Client: The target is the iron donor protein CyaY from Ehrlichia: MSNSLCISDFQSLSYNLLNTLTEMIDKVDIDGVLECENYDGVVKISDSQGNVYVINKHEPSMQIWIASPISGSVRFSYDESSNTWISDKNDELFDFLRSEIRILFDIVI

The starting design is a 73-residue minibinder: SEEEREKRQATEMLEAAVFNRLKALGSDDAEEARKFARKMVKDWGMILTLEEADKIADEVVEEYKKFKAAQAQ

Modelled complex:
């Protein structure tokens, strides 16, 4: 029952994840308080208060790496059995970001 | 190139991590920033040399100082 995720699957899944995050932020940031950039496999989310998220893909490990102003550096791996990105602490990536973004920005994604 | 993209991605991540660390500590100490940056490069296997990590840390310290100055106005 091993996962057989290959690098091309990872590239497709990670590309979709980063674009989905960008679209979600753009849709809900009605007041325009966030700056969101998506380029070269990196999503950067920031505000004027010095809060900075960097979310990027790390192809050698097939992980998503997040630098969070609250939680520090966290790594997520794709779990094929649940079709979700899971951290070492067993947090799902979207739940993780949703919780923190609500705390920091009072925005619901 | 692939290597250039990977290095740019690593640089973005390290810059954010160092900035976040300095802000969390309320410190603009360059030696502390360098120690953190070097440790992260090693622990996370980033495609950056320790010399590059030092340079990035120094630049982030200056960026953080500018941020603090702007917030004080």
């Amino acid at each position: 029952m091993s996962n057989s995720l290959c690098i091309s699957d990872f590239q497709s899944l990670s590309y979709n994840l980063l674009n989905t995050l960008t679209e979600m932020i753009d849709k809900v940031d009605i007041d325009g308080v966030l700056e969101c950039e998506n380029y070269d496999g990196v999503v950067k989310i920031s505000d004027s208060q010095g809060n900075v998220y960097v979310i990027n893909k790390h192809e050698p490990s097939m992980q998503i790496w997040i630098a969070s102003p609250i939680s520090g550096s966290v790594r997520f791996s794709y779990d094929e059995s649940s079709n979700t990105w899971i951290s070492d602490k067993n947090d799902e990536l979207f739940d993780f970001l949703r919780s923190e973004i609500r705390i920091l920005f009072d925005i619901v994604i | 190139s692939e290597e250039e993209r990977e290095k740019r991605q690593a640089t973005e991540m390290l810059e954010a991590a160092v900035f976040n660390r300095l802000k969390a500590l309320g410190s603009d100490d360059a030696e502390e920033a360098r120690k953190f940056a070097r440790k992260m490069v090693k622990d996370w296997g980033m495609i950056l040399t320790l010399e590059e990590a030092d340079k990035i840390a120094d630049e982030v310290v200056e960026e953080y100082k500018k941020f603090k100055a702007a917030q004080a106005q």

Where does it sit?

Consultant: Across the target's strands and neighbouring loops. Binder helix 1 runs from target Asp40, over Val42, Val54 and Trp65, to the loop at Gly50. Helix 2 reaches target Trp65 and Ser73 to Arg75, and helix 3 meets Gln49 and Gly50. The structures are predictions, and every effect comes from comparing computed interfaces rather than from measurement.

Client: What does W44S/F67H do to the binder?

Consultant: It ranks far lower than the start and is dropped. Binder Trp44 lies against target Trp65, Ser73, Val74 and Arg75, and binder Phe67 against Gln49 and Gly50. With smaller, more polar replacements, the binder cannot be placed reliably. Lost surface is a likely cause, but the two substitutions cannot be separated.

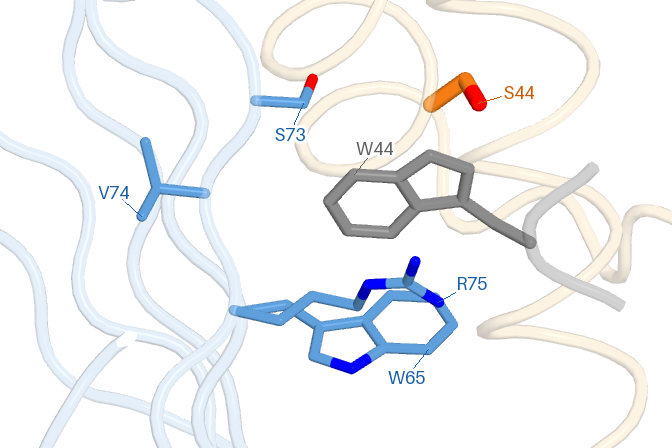
W44S laid onto the earlier pose beside target Trp65 and Arg75, with the old side chain gray, the new one orange and target residues blue. Only one of the repeated predictions is pictured each time, with dashes for its possible hydrogen bonds; a bond that most other predictions lack is treated as absent in the text.

Client: And M13D?

Consultant: This is expected to hurt badly. Binder Met13 rests on target Val54, Trp65, Ile66 and Ala67, whereas aspartate leaves the pose uncertain. Burying a charge on that hydrophobic patch is probably too costly.

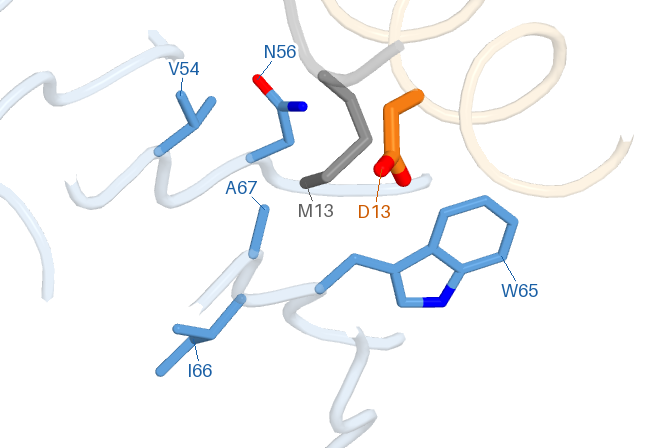
M13D beside target Val54, Trp65, Ile66 and Ala67.

Client: What about E12V?

Consultant: It ranks far higher and becomes the best design so far. On helix 1, Glu12 only grazes target Val42, Lys44 and Val54, while Val12 settles against both valines. A compact nonpolar side chain seems to suit them better than a carboxylate that prefers water.

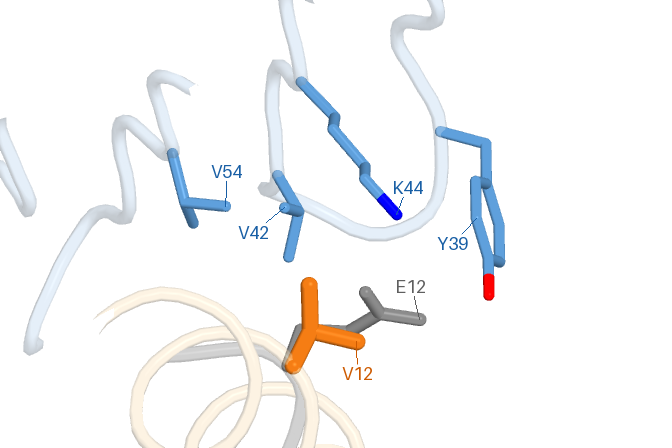
E12V beside target Val42, Lys44 and Val54.

Client: How does E2R/E6N fare on top of that?

Consultant: The variant ranks much lower. Binder Glu2 and Glu6 both sit near the like-charged target Glu59. Arg2 forms a salt bridge with it and Asn6 just brushes it, which looks favorable, so the contacts don't explain the result.

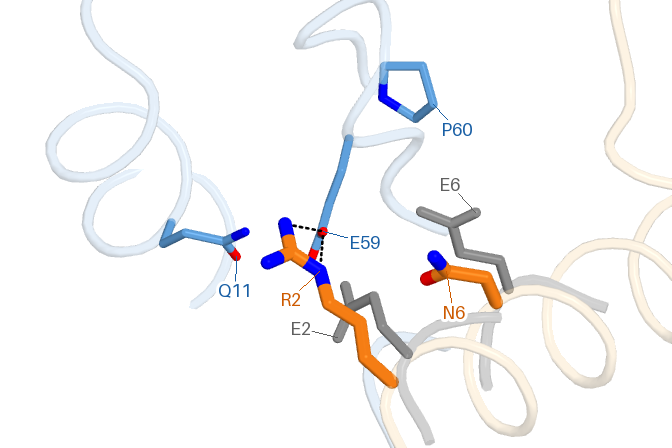
E2R/E6N near target Glu59 and Pro60.

Client: And F19W/Q71R?

Consultant: The pair is expected to help, and both substitutions are carried forward. Binder Phe19 leans on target Gly50; Trp19, with its larger ring and NH donor, hydrogen bonds to that backbone and reaches Val52. On helix 3, Gln71 hardly meets target Ser48 and Gln49, while the longer Arg71 hydrogen bonds to Gln49. Either or both could supply the gain.

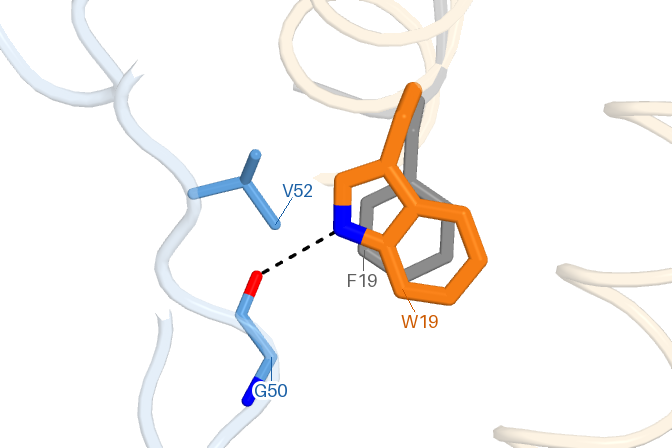
F19W beside target Gly50 and Val52.

Client: What happens with R5E?

Consultant: It ranks far below the best design so far. Binder Arg5 lies against target Asp40, and with glutamate no dependable pose emerges. Repulsion from this acidic part of the target is a plausible reason.

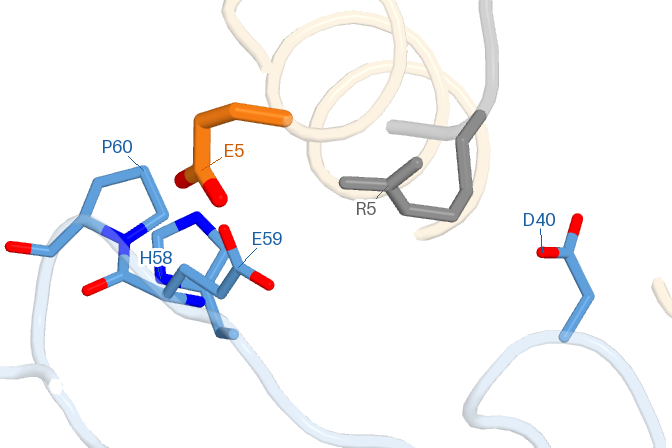
R5E laid onto the earlier pose, near target Asp40 and Glu59.

Client: And F67M?

Consultant: That is expected to hurt. Binder Phe67 covers target Gln49 and Gly50, but Met67 makes no lasting contact. A flat ring may fit this loop better than a flexible chain.

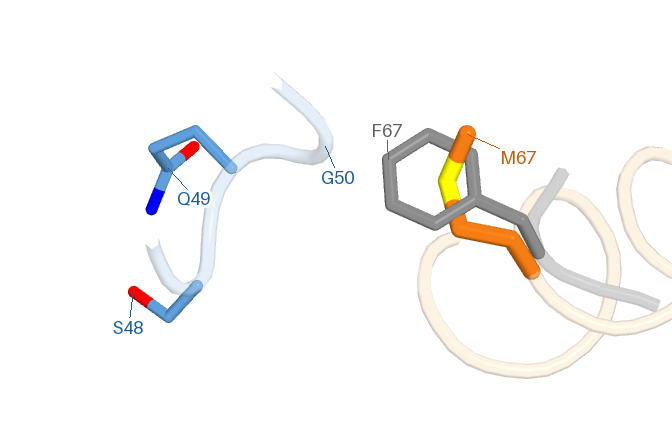
F67M beside target Ser48, Gln49 and Gly50.

Client: What about K23S?

Consultant: It ranks much lower. Binder Lys23 reaches from helix 1 to target Gly50, and serine appears too short to do so. Binder Val12 also loses touch with target Val42, so the effect may extend along the helix.

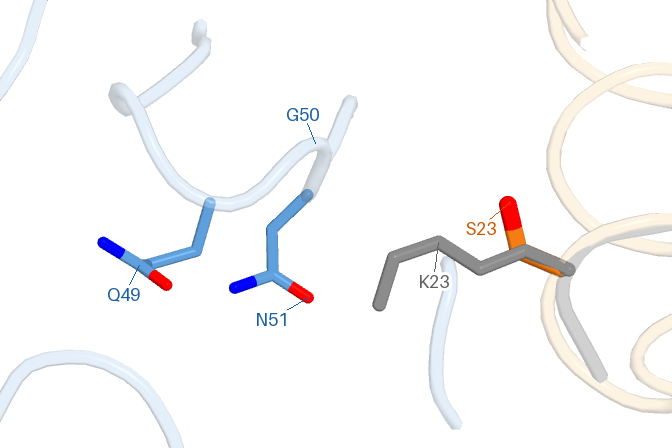
K23S near target Gln49, Gly50 and Asn51.

Client: How about M40Y?

Consultant: It is expected to hurt considerably. Met40, on binder helix 2, only skims target Ser73, yet tyrosine leaves the binder without a reliable placement. The rigid ring may not fit, though so faint a contact explains little.

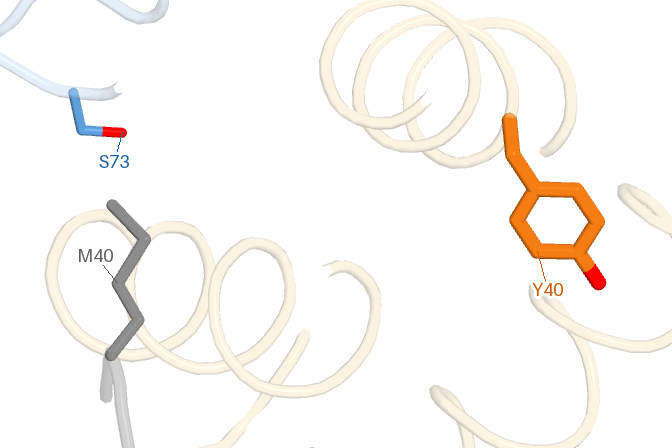
M40Y laid onto the earlier pose, near target Ser73.

Client: And E6H/F67V?

Consultant: This variant ranks lower. Binder His6 replaces a like-charge pairing with a hydrogen bond to target Glu59 and also touches Pro60, but binder Val67 loses the Gln49 and Gly50 loop. Binder Gln9 turns from target Asp40 and Val42 toward Glu59, and binder Arg5 leaves Asp40. Losing the ring could account for the drop, as in F67M, but the effect of His6 alone is unknown.

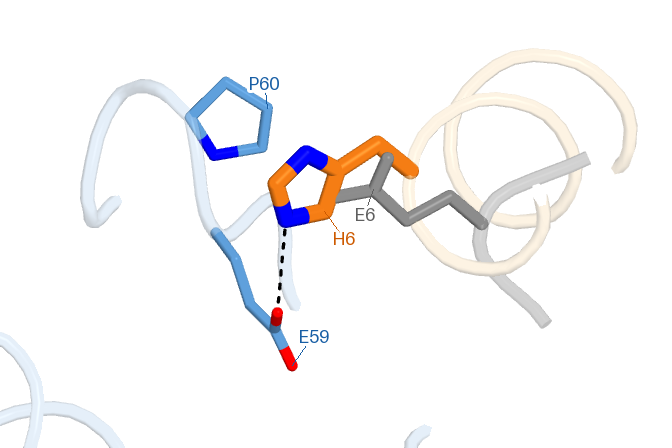
E6H beside target Glu59 and Pro60.

Client: What does M13Y do?

Consultant: It ranks about level, so methionine stays. Binder Tyr13 keeps the hydrophobic patch, touches target Asn56, and hydrogen bonds to Ser73 and the Ile66 backbone. Binder Asn20 gains a hydrogen bond to the backbone of target Ser68, while binder Gln9 loses its bond to Asn56. The hydroxyl's new bonds may only repay the cost of taking it out of water.

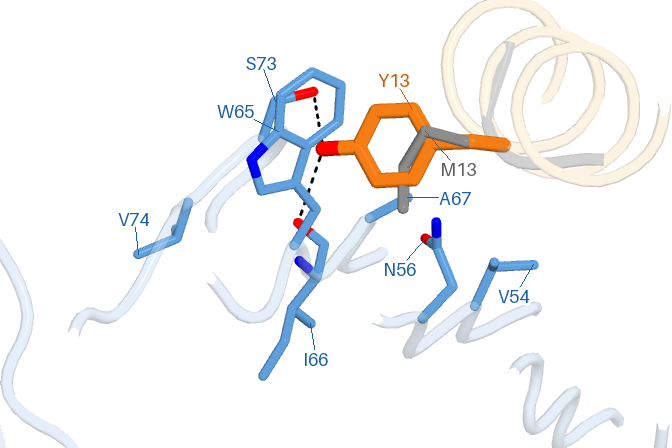
M13Y among target Val54, Asn56, Trp65, Ile66 and Ser73.

Client: And V12E/N20R?

Consultant: Together they are expected to hurt greatly. Binder Val12 sits on target Val42 and Val54, and binder Asn20 hydrogen bonds to the backbone of target Val52 beside Pro69. With both replaced, the pose is uncertain. Undoing E12V could be enough, so Arg20 cannot be judged separately.

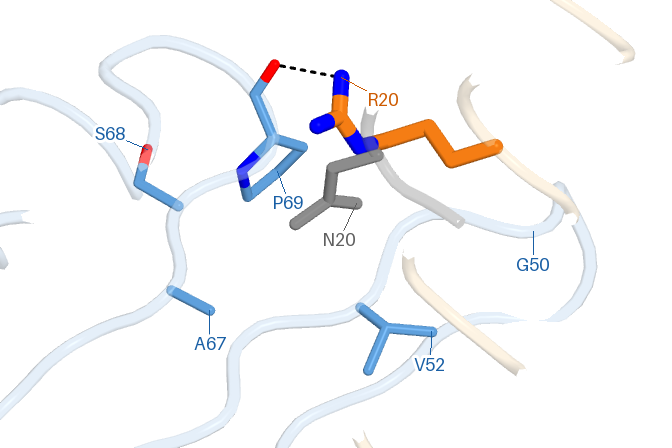
N20R near target Val52, Ser68 and Pro69.

Client: What about E2N/N20L?

Consultant: It ranks far lower. Binder Asn2 removes a like charge near target Glu59 but finds no stable partner. Binder Leu20 lies against target Ala67, Ser68 and Pro69 but cannot hydrogen bond to Val52, and binder Trp19 loses Val52 too. I suspect the missing hydrogen bond, although neither substitution is isolated.

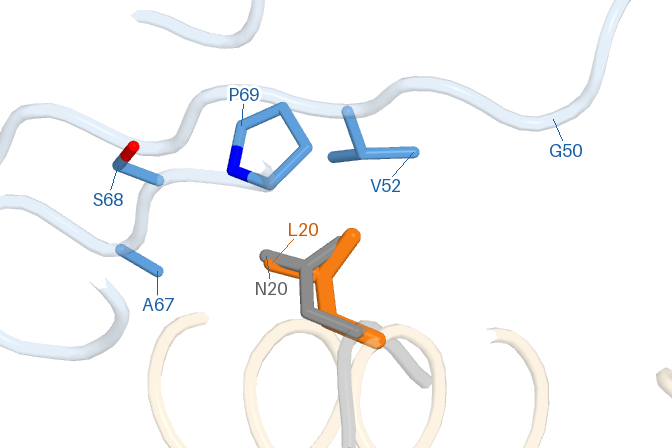
N20L beside target Val52, Ala67, Ser68 and Pro69.

Client: And M13F?

Consultant: This ranks higher and becomes the best design so far. Binder Phe13 keeps target Val54, Trp65, Ile66 and Ala67 and extends to Ser73. As with tyrosine, binder Asn20 gains the bond to target Ser68 and binder Gln9 loses the one to Asn56. The two rings differ only by a hydroxyl, which suggests this patch prefers aromatic bulk with no polar group to bury.

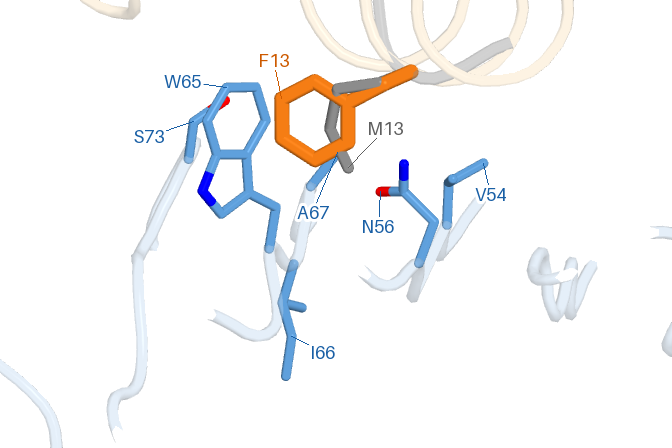
M13F among target Val54, Trp65, Ile66, Ala67 and Ser73.

Client: How does A16Y fare?

Consultant: It is expected to make little difference and is not kept. Binder Ala16 touches target Val54; Tyr16 adds Val52 and a hydrogen bond to Lys44. However, binder Phe13 loses target Val54 and binder Trp19 loses Val52, so the ring seems to take surface from its neighbours.

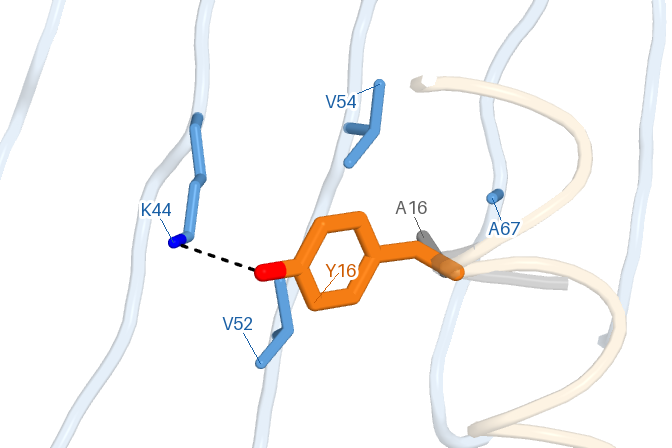
A16Y beside target Lys44, Val52 and Val54.

Client: And R5K?

Consultant: The ranking hardly moves, and arginine stays. In the best design so far, binder Arg5 touches target Asp40 and forms a salt bridge with Glu59. Lys5 keeps only the Asp40 contact, suggesting that the charge matters more than that particular bridge.

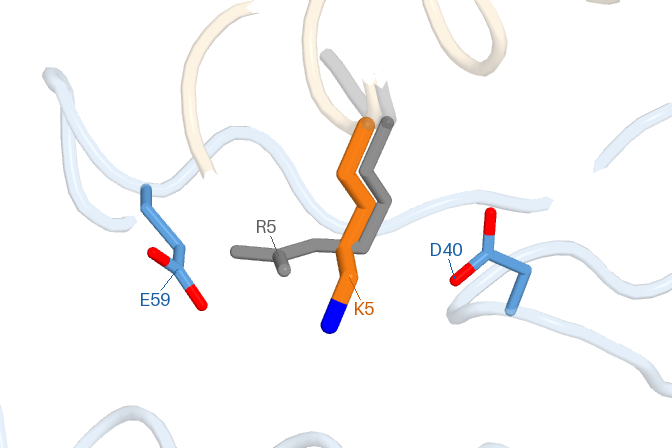
R5K near target Asp40 and Glu59.

Client: What about I47A?

Consultant: It ranks about the same and is not adopted. Neither side chain at this binder loop position makes steady contact with the target. Binder Met40 comes to rest on target Ser73, with no evident benefit.

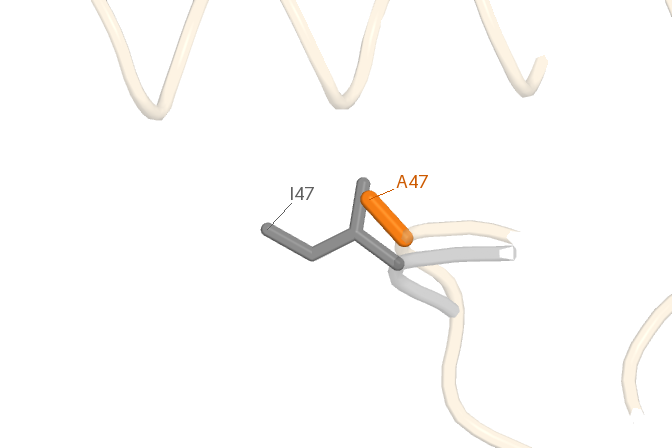
I47A, with no target residue close enough to be drawn.

Client: And R5E/R71Q?

Consultant: This variant is expected to hurt severely. Binder Glu5 puts a negative charge by target Asp40 and loses the Glu59 bridge. Binder Gln71 gives up arginine's hydrogen bonds to target Gln49 and the Ser48 backbone. The pose shifts: binder Leu50 and Asp54 meet target Trp65 and Ser73, which binder Trp44 and Phe13 respectively lose. The result echoes R5E alone, leaving the share of R71Q unclear.

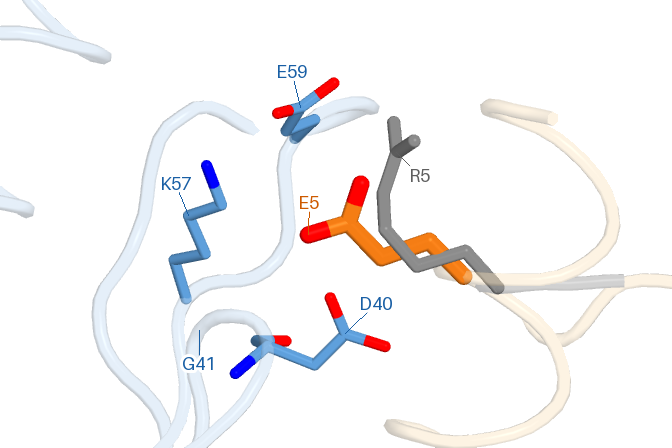
R5E near target Asp40, Gly41, Lys57 and Glu59.

Client: What does A16I do?

Consultant: It is expected neither to help nor to hurt, so alanine stays. Binder Ile16 adds target Val52 and Ala67 to the Val54 contact, but binder Val12 loses Val54 and binder Trp19 loses Val52. As with tyrosine, extra bulk appears merely to redistribute contact.

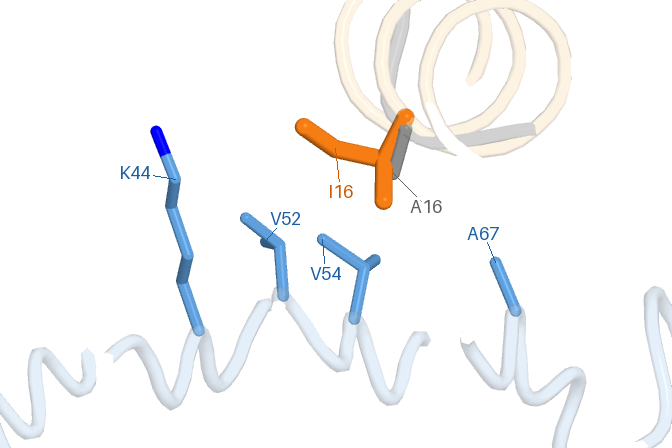
A16I beside target Val52, Val54 and Ala67.

Client: Which design is best overall?

Consultant: The one carrying E12V/M13F/F19W/Q71R, which ranks far higher than the start and has a confidently predicted interface. Its sequence is: SEEEREKRQATVFLEAAVWNRLKALGSDDAEEARKFARKMVKDWGMILTLEEADKIADEVVEEYKKFKAARAQ

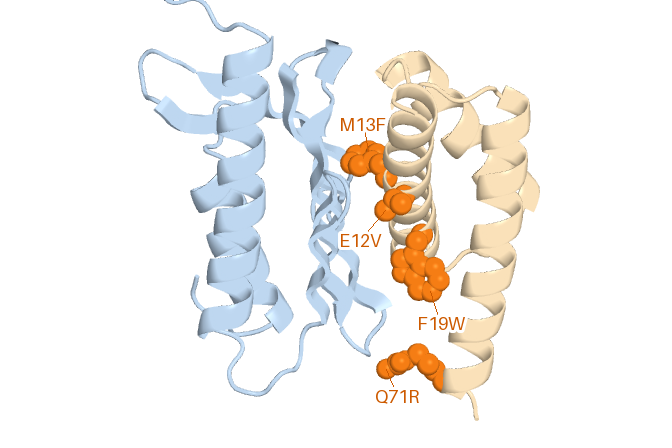
The final complex, with the target pale blue, the binder pale orange and the side chains of E12V/M13F/F19W/Q71R as orange spheres.

Client: So what does this target want from a binder?

Consultant: The predictions favor a nonpolar centre, with binder Val12 by target Val54 and binder Phe13 on the patch around Trp65. Binder Trp44 and Met46 also lie against Trp65, though their separate worth is untested. Alanine is enough at binder position 16.

Around target Ser48 to Val52, they favor rings and side chains with the reach or polarity to engage the loop and its backbone: binder Trp19, Asn20, Lys23, Phe67 and Arg71. The evidence is most direct for Lys23 and Phe67, since the others change only in pairs. Near target Asp40 and Glu59, arginine or lysine suits binder position 5.

They disfavor acidic residues at binder positions 5, 12 and 13, serine at 23, tyrosine at 40 and removal of the ring at 67. An added salt bridge or hydrogen bond does not by itself mean stronger predicted binding, so check what the neighbouring residues give up for it.